# Antibody Fv design against a helix-turn-helix transcriptional regulator

The target is a helix-turn-helix transcriptional regulator from Bdellovibrionota, possibly one domain of the full protein.

Target sequence: MSKIKLQDILKVELKVRKLTLNSLAKECSIPPSVLHGWLHGTLPSAKNLHHVKTLSEHLEISIDKLLFGGRASEQQKLILFQSTFTDGKAQYKVTVEKIN

Starting Fv: VH: QVQLKQSGPGLVQPSQSLSITCTVSGFPVSKAYFHWVRQSPGKGLEWLGVIDRKGKTKYNTPFTSRLSINKDNSKSQVFFKMNSLQSNDTAIYYCARTVLSNDNYFAYWGQGTLVTVSA VL: DILLTQSPVILSVSPGERVSFSCRASQSIDQRLHWYQQRTNGSPRLLIKYASISMDGIPSRFSGSGSGTDFTLSINSVESEDIADYYCQQAESKPLTFGAGTKLELK

The predicted pose of the binder on its target:
Amino acid sequence: MSKIKLQDILKVELKVRKLTLNSLAKECSIPPSVLHGWLHGTLPSAKNLHHVKTLSEHLEISIDKLLFGGRASEQQKLILFQSTFTDGKAQYKVTVEKIN
Amino acid sequence: QVQLKQSGPGLVQPSQSLSITCTVSGFPVSKAYFHWVRQSPGKGLEWLGVIDRKGKTKYNTPFTSRLSINKDNSKSQVFFKMNSLQSNDTAIYYCARTVLSNDNYFAYWGQGTLVTVSA
Amino acid sequence: DILLTQSPVILSVSPGERVSFSCRASQSIDQRLHWYQQRTNGSPRLLIKYASISMDGIPSRFSGSGSGTDFTLSINSVESEDIADYYCQQAESKPLTFGAGTKLELK
Repeated sequence: MSKIKLQDILKVELKVRKLTLNSLAKECSIPPSVLHGWLHGTLPSAKNLHHVKTLSEHLEISIDKLLFGGRASEQQKLILFQSTFTDGKAQYKVTVEKIN
Repeated sequence: QVQLKQSGPGLVQPSQSLSITCTVSGFPVSKAYFHWVRQSPGKGLEWLGVIDRKGKTKYNTPFTSRLSINKDNSKSQVFFKMNSLQSNDTAIYYCARTVLSNDNYFAYWGQGTLVTVSA
Repeated sequence: DILLTQSPVILSVSPGERVSFSCRASQSIDQRLHWYQQRTNGSPRLLIKYASISMDGIPSRFSGSGSGTDFTLSINSVESEDIADYYCQQAESKPLTFGAGTKLELK
């Protein structure tokens, strides 16, 4: 089950762009409370998941990178594993891994 | 997926005008910034100017008297016009897009338009 | 205007070698430096934004580092498809400016 990295990615993107949370929210037309929650560790929910796509488009980061940091296929553990076990495939998202 | 398609190459006589149209698909022109950059043997890559979401422009100082950037949101087109071309204006001209107001990196470029100004 | 000085002008390397491209700014630009690859007859392709953030689809052998005035783009094992010109671009202030480029070629 892969760790959600949205909080970390959002922090970096705000920093390098020198944008405030409110400015980013305004430019993306995303409610500031949604971005505030994500910046502080709240995970996306069904009702606000469409804002992840909007944020992805404006930051020019794939949804995969925005939520999960992208594939780690070029790192050791990543070329590896692919993980995700699997069954009916719904279940539980996991790392790796292959992790990755 | 965002694509920028530029009108084709041009041969221009000295002192005449250049017009290039950049047609945008995959993202609304009204929600982005569009830049023009040219590339010449003498000066390399050179930023020319930008038009913002509301149609306001900023031009690189040497070009302010002869450069005009406009757009039509409904046609998804950005227009570049430069007057009084001389031989040192021979270059490949690119349109490029940015999204956020503090972004000035170019992830999407047009294919370029080669403009040759005859000697 | 902020001047970017790229060195060297040409890098000649063998496949598999590590290579580094230097870009120096005439004043601090924080991390607002971007790297582009341009193959013959192609438009510039953004590789790295904000000094160190790789764009989607860029091979992991490419990496960037630096802040302030000194920046480095690295390829840890050059492949033949990497033969191109490489440009840095500052985004701290307008007019936006580019370095003169470094040509990567194979021996």

The site spans helical residues, including Val16, Arg17, Glu27, His58 and Lys65, and loop residues, including Lys18, Glu60 and Ser62. Binder residues carry the prefix H: (heavy chain) or L: (light chain), and target residues have none. Numbering is sequential along each chain, not by an antibody scheme.

All structures and binding effects here are computed, not measured. Each variant is made from, and compared with, the best design so far, called the working design.

## L:Tyr50 to Lys and L:Asp56 to Tyr

From what the model says, these CDR-L2 substitutions likely diminish binding. L:Tyr50 packs against Val16 and Arg17, while L:Asp56 hydrogen-bonds to Ser62 and forms a salt bridge with Lys65. The variant cannot be placed reliably. A positive charge beside Arg17 and the loss of the acid facing Lys65 could each be responsible.

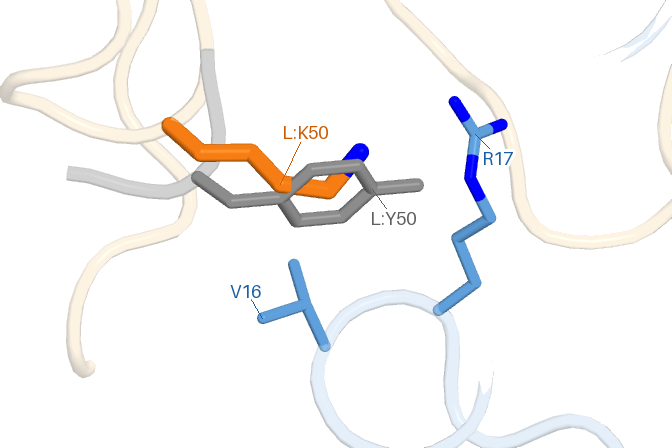
L:Tyr50 to Lys near Val16 and Arg17, with the old side chain gray, the new one orange and target residues blue. Throughout, dashed lines are the polar contacts of just the one model drawn; the text goes by what most predictions agree on, which may be fewer bonds.

## L:Ser54 to Leu

The L:Ser54 to Leu variant shows essentially unchanged predicted binding. This CDR-L2 residue hydrogen-bonds to Lys65 through its backbone, which leucine does equally well.

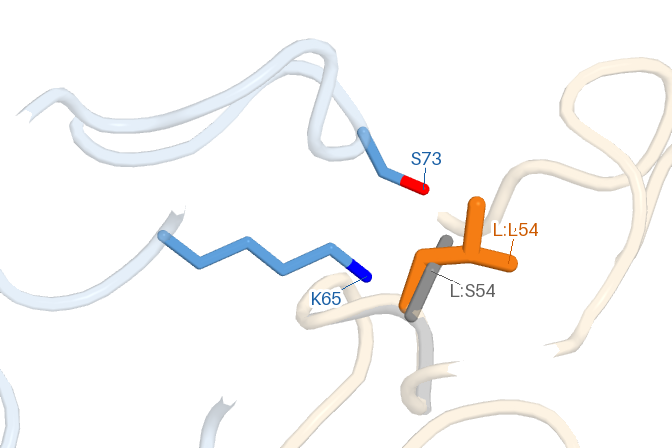
L:Ser54 to Leu near Lys65 and Ser73, with the old binder laid onto the new pose.

## L:Ser54 to Gly

Following L:Ser54 to Gly, the modelled complex binds about as before. The backbone bond to Lys65 survives again, suggesting that the side chain matters little here.

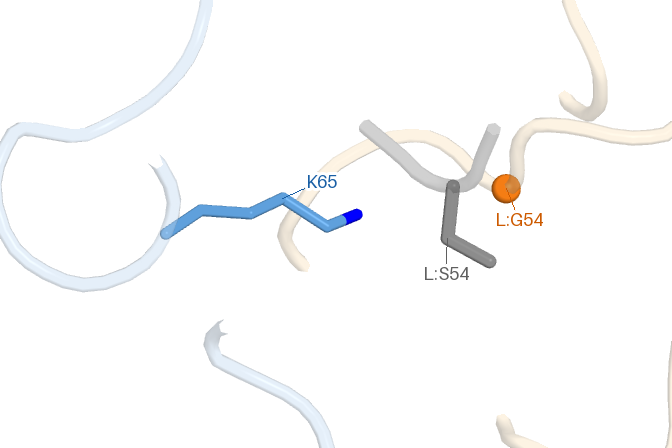
L:Ser54 to Gly near Lys65.

## H:Ser101 to Glu

With H:Ser101 mutated to Glu, predicted binding is preserved. This CDR-H3 serine hydrogen-bonds to Glu27 through both backbone and side chain. Glutamate keeps the backbone bond and reaches Ser23, but brings a like charge close to Glu27. H:Tyr33 also gains a bond to Glu27, so gains and losses may cancel.

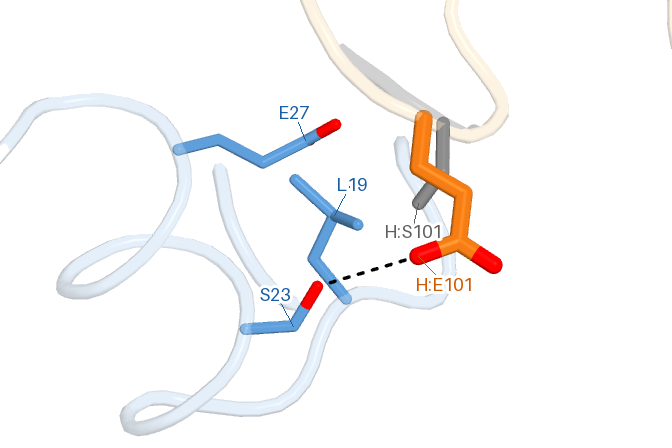
H:Ser101 to Glu near Leu19, Ser23 and Glu27, with the old binder laid onto the new pose.

## H:Arg97 to Tyr and L:Asp30 to Tyr

As a result of these substitutions, predicted affinity decreases. Two salt bridges disappear: H:Arg97 in CDR-H3 with Glu60, and L:Asp30 in CDR-L1 with Lys18. The heavy-chain tyrosine only grazes Glu60 and the other finds no stable partner, so neither ring appears to make up for the lost charge.

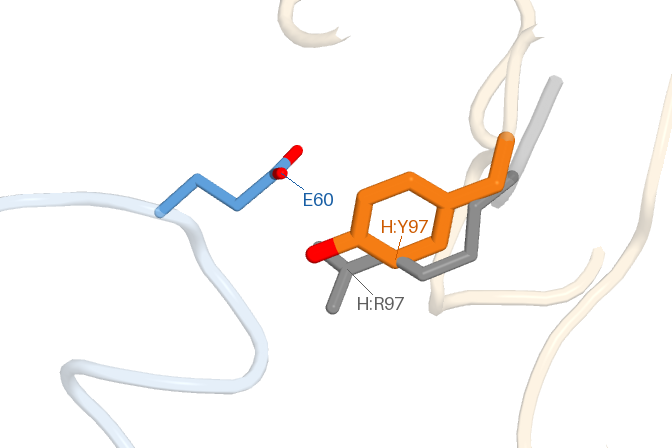
H:Arg97 to Tyr near Glu60.

## H:Leu100 to Ser and L:Asp30 to Leu

The model suggests that this pair greatly diminishes binding. H:Leu100 in CDR-H3 nestles against Arg17, Leu24, Glu27 and His58, a space that small, polar serine is unlikely to fill. Leucine at L:30 also gives up the charge that pairs with Lys18. No dependable binding mode emerges, and the two effects cannot be separated.

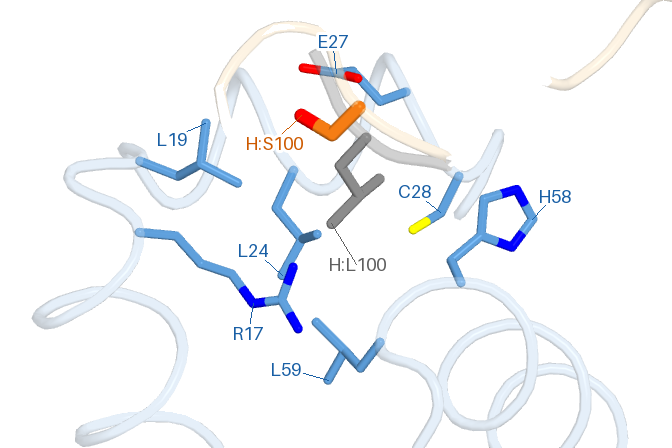
H:Leu100 to Ser among Arg17, Leu19, Leu24, Glu27, Cys28, His58 and Leu59, with the variant laid onto the earlier pose.

## H:Tyr108 to Lys

The H:Tyr108 to Lys variant shows about the same predicted binding. Both residues only brush Glu60 from the end of CDR-H3, so the new charge makes no salt bridge. Elsewhere, the bridge between L:Asp56 and Lys65 drops out. The working design is still the starting Fv.

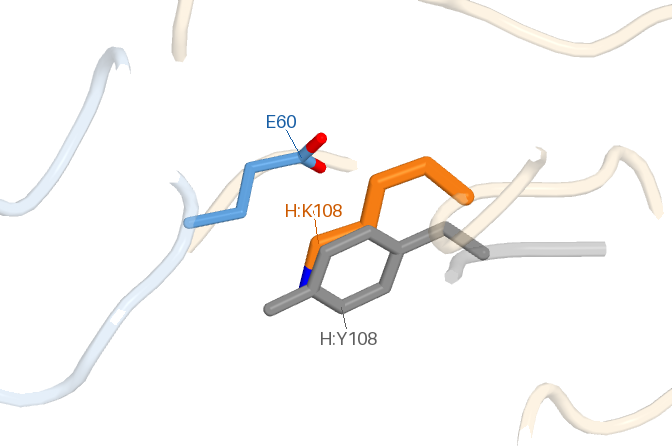
H:Tyr108 to Lys near Glu60.

## H:Tyr105 to Leu and L:Tyr50 to Met

Following these substitutions, the complex shows impaired predicted binding. Both tyrosines lie against Arg17, and H:Tyr105 in CDR-H3 also hydrogen-bonds to Arg17, Glu60 and the Leu59 backbone. The variant's placement is uncertain. Flat rings suit an arginine's broad face, which aliphatic side chains may cover less well.

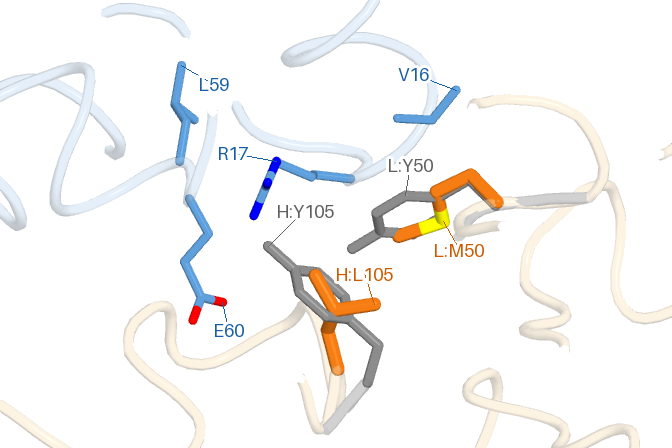
H:Tyr105 to Leu and L:Tyr50 to Met near Val16, Arg17, Leu59 and Glu60, with the variant laid onto the earlier pose.

## H:Asp103 to Gly and L:Asp56 to Glu

In this double mutant, predicted binding is enhanced. H:Asp103 in CDR-H3 forms a salt bridge with Arg17 but sits close to the like charge of Glu60, and glycine removes both interactions. L:Glu56 keeps the bonds to Ser62 and packs against Lys65 in place of a salt bridge. Relief of repulsion is a plausible cause, though neither substitution is tested alone. Both enter the working design.

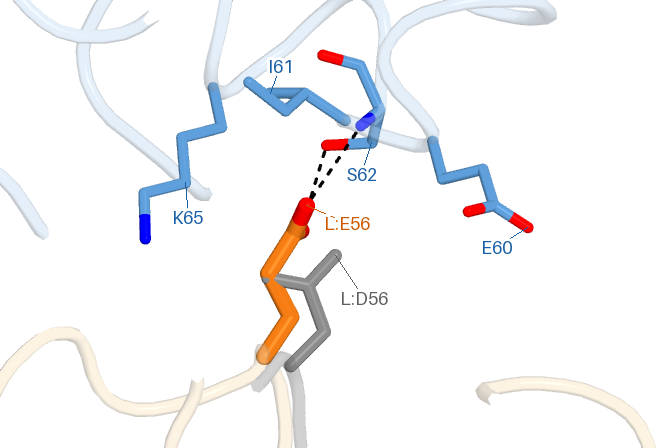
L:Asp56 to Glu near Glu60, Ile61, Ser62 and Lys65, with the old binder laid onto the new pose.

## H:Arg53 to Asn and H:Asn102 to Glu

As a result of this pair, predicted affinity falls sharply. H:Arg53 in CDR-H2 holds Glu27 by a salt bridge and a bond to its backbone, whereas the shorter, neutral asparagine makes no lasting contact. H:Asn102 in CDR-H3 bonds to the backbone of Arg17 and Lys18 and packs against Leu19. Glutamate, lacking the amide's hydrogen-bond donor, only skims Arg17. Either loss could dominate.

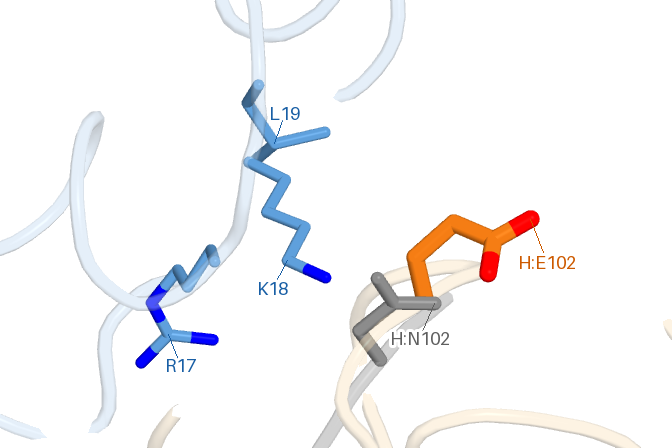
H:Asn102 to Glu near Arg17, Lys18 and Leu19.

## H:Ser101 to Gly and L:Arg32 to Met

According to the model, these substitutions likely diminish binding. Glycine keeps only the backbone bond to Glu27. In CDR-L1, methionine removes a like charge beside Lys18 and packs against Arg17 and Lys18, but loses arginine's hydrogen bond to the Val16 backbone. The lost polar contacts may outweigh the added packing.

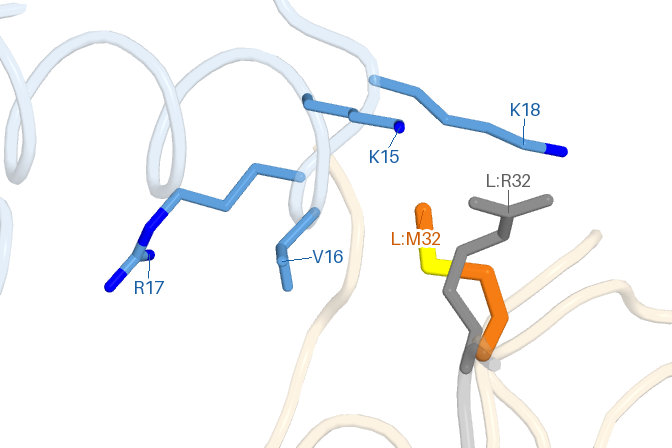
L:Arg32 to Met near Lys15, Val16, Arg17 and Lys18.

## H:Tyr105 to Leu and L:Asp30 to Trp

This variant shows poorer predicted binding. Leucine makes only glancing contact with Arg17 and Glu60, losing the tyrosine's packing and hydrogen bonds. L:Asp30 is by now only loosely in touch with Lys18, and tryptophan instead packs against Lys15 and Val16. Both variants containing H:Leu105 do worse, which casts suspicion on it without isolating it.

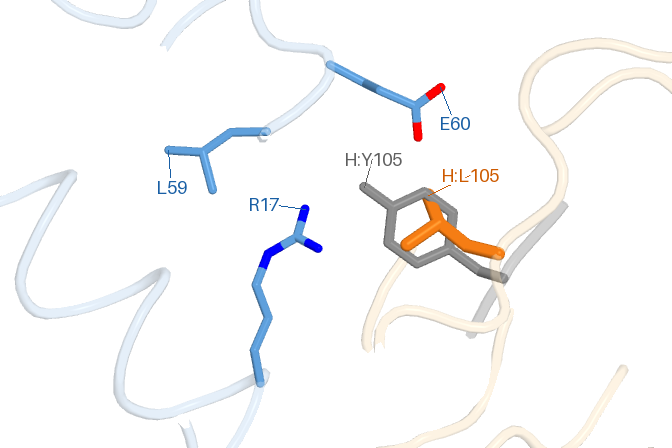
H:Tyr105 to Leu near Arg17, Leu59 and Glu60.

## H:Arg97 to Tyr

Following H:Arg97 to Tyr alone, the complex shows greatly impaired predicted binding. The salt bridge with Glu60 is lost and the Fv shifts on the target. H:Val99 leaves Glu60, and L:Glu56 loses contacts with Lys65 and the Ser62 backbone. The arginine therefore appears to anchor the wider interface.

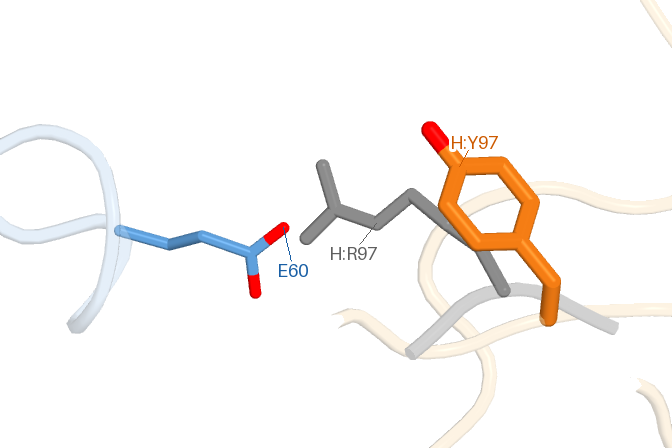
H:Arg97 to Tyr near Glu60.

## H:Val99 to Gln and L:Arg32 to Val

In this mutant, predicted binding is diminished. Glutamine in CDR-H3 keeps valine's packing against His58 and Glu60 and adds a bond to the Glu57 backbone. L:Val32, however, loses the bond to Val16 and scarcely reaches Lys18. H:Asn102 also loses its bonds to the target backbone, and H:Leu100 leaves Leu24. The short side chain at L:32 may be the cause, but it is not tested alone.

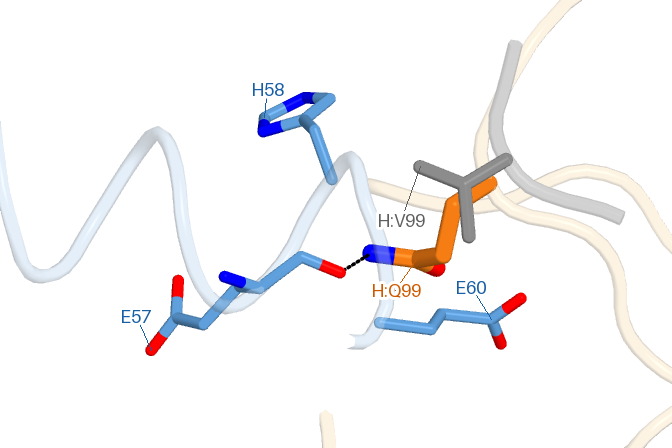
H:Val99 to Gln near Glu57, His58 and Glu60.

## H:Val99 to Met

As a result of H:Val99 to Met, predicted affinity increases. Methionine packs against the same residues, His58 and Glu60, and its longer, flexible chain may fit them more closely. H:Phe27 gains contact with Glu57 and L:Ile53 with Val16, but H:Arg53 and H:Asn102 lose bonds to the target backbone, so the contacts only partly explain the gain. Methionine joins the working design.

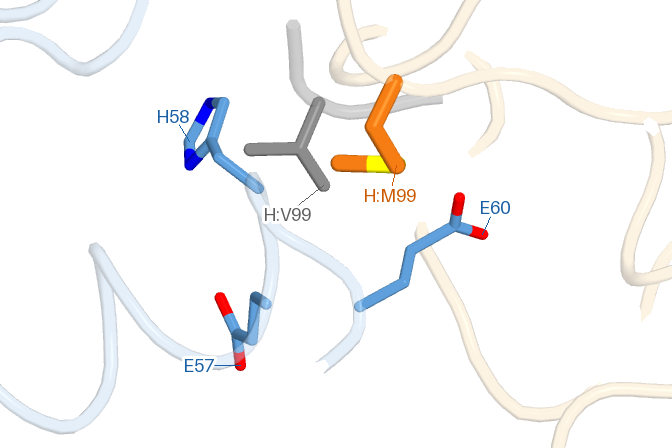
H:Val99 to Met near Glu57, His58 and Glu60.

## H:Tyr108 to Lys and L:Arg32 to Gln

From what the model says, this pair likely enhances binding. L:Gln32 keeps the bond to the Val16 backbone and the packing against Lys18, while shedding the like charge. H:Lys108 again only brushes Glu60, and H:Arg53 regains its bond to the Glu27 backbone. The lysine made little difference alone in an earlier background, so glutamine is the likelier contributor. Both are carried forward.

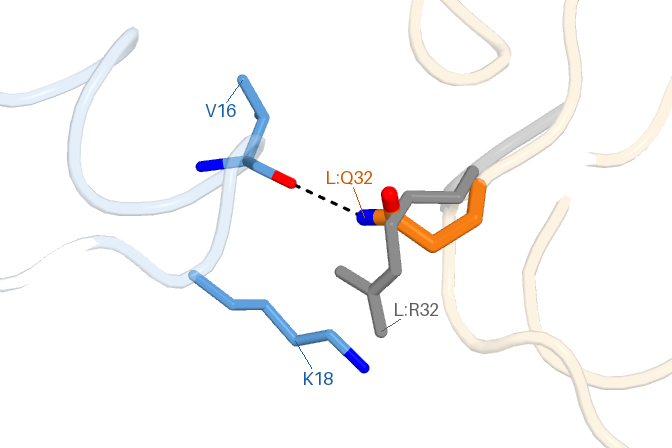
L:Arg32 to Gln near Val16 and Lys18.

## H:Arg53 to Lys and H:Tyr105 to Phe

This variant shows little change in predicted binding. Lysine reproduces arginine's salt bridge and backbone contact with Glu27. Phenylalanine loses the tyrosine's hydrogen bonds but packs against Arg17 and Glu60, suggesting that the ring matters more than the hydroxyl. New contacts from H:Tyr33 to Glu27 and H:Leu100 to Leu24 may also compensate. Neither substitution is kept.

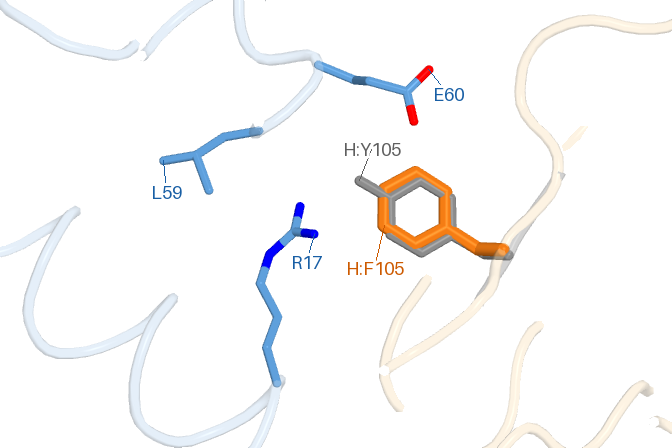
H:Tyr105 to Phe near Arg17, Leu59 and Glu60, with the old binder laid onto the new pose.

## H:Ala107 to Asp

Following H:Ala107 to Asp, the complex shows impaired predicted binding. This CDR-H3 alanine sits at the fringe of Glu60, so aspartate brings two negative charges together. H:Tyr105 also stops packing against Arg17. Repulsion is the likely cause.

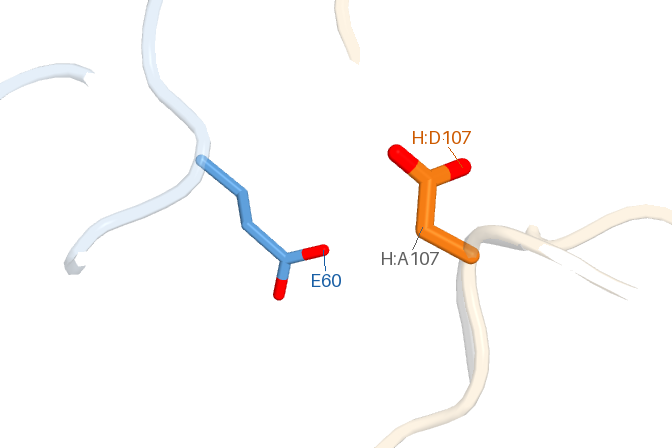
H:Ala107 to Asp near Glu60, with the old binder laid onto the new pose.

## The resulting design

The best design carries H:Val99 to Met, H:Asp103 to Gly, H:Tyr108 to Lys, L:Arg32 to Gln and L:Asp56 to Glu. It is predicted to bind far better than the starting Fv, and its interface is modelled with confidence.

Final Fv: VH: QVQLKQSGPGLVQPSQSLSITCTVSGFPVSKAYFHWVRQSPGKGLEWLGVIDRKGKTKYNTPFTSRLSINKDNSKSQVFFKMNSLQSNDTAIYYCARTMLSNGNYFAKWGQGTLVTVSA VL: DILLTQSPVILSVSPGERVSFSCRASQSIDQQLHWYQQRTNGSPRLLIKYASISMEGIPSRFSGSGSGTDFTLSINSVESEDIADYYCQQAESKPLTFGAGTKLELK

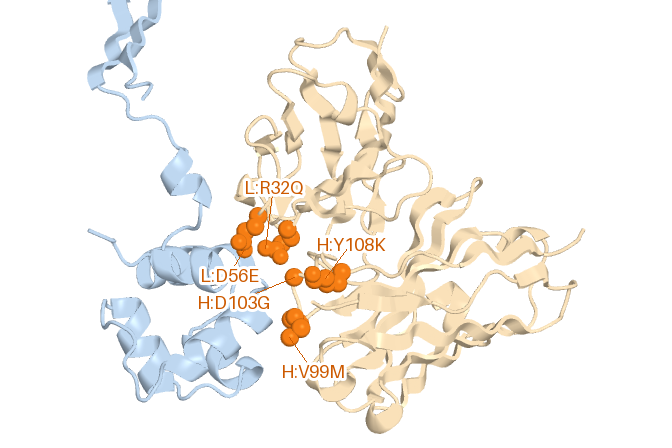
The whole final complex, with the target pale blue, the binder pale orange and side chains that differ from the start as orange spheres.

## What this target wants from a binder

The predictions favor positive charges facing the target's acids: arginine at H:97 for Glu60, and arginine or lysine at H:53 for Glu27. Between them, they favor hydrophobic packing around His58, with methionine at H:99 and leucine at H:100. Aromatic rings at H:105 and L:50 cover Arg17.

On the light chain, the favored design offers Lys18 acids at L:30 and L:92, plus a neutral glutamine at L:32 that can bond to the Val16 backbone. Glutamate at L:56 engages Ser62 and Lys65, while L:54 tolerates both small and large side chains. Support for many of these preferences comes from paired substitutions, so it is less direct than for H:97, H:99 and H:107.

The predictions argue against acids near Glu60, clearly at H:107 and probably at H:103. They also disfavor replacing the rings around Arg17 with aliphatic or positive side chains, and trading the Glu60 salt bridge for aromatic bulk.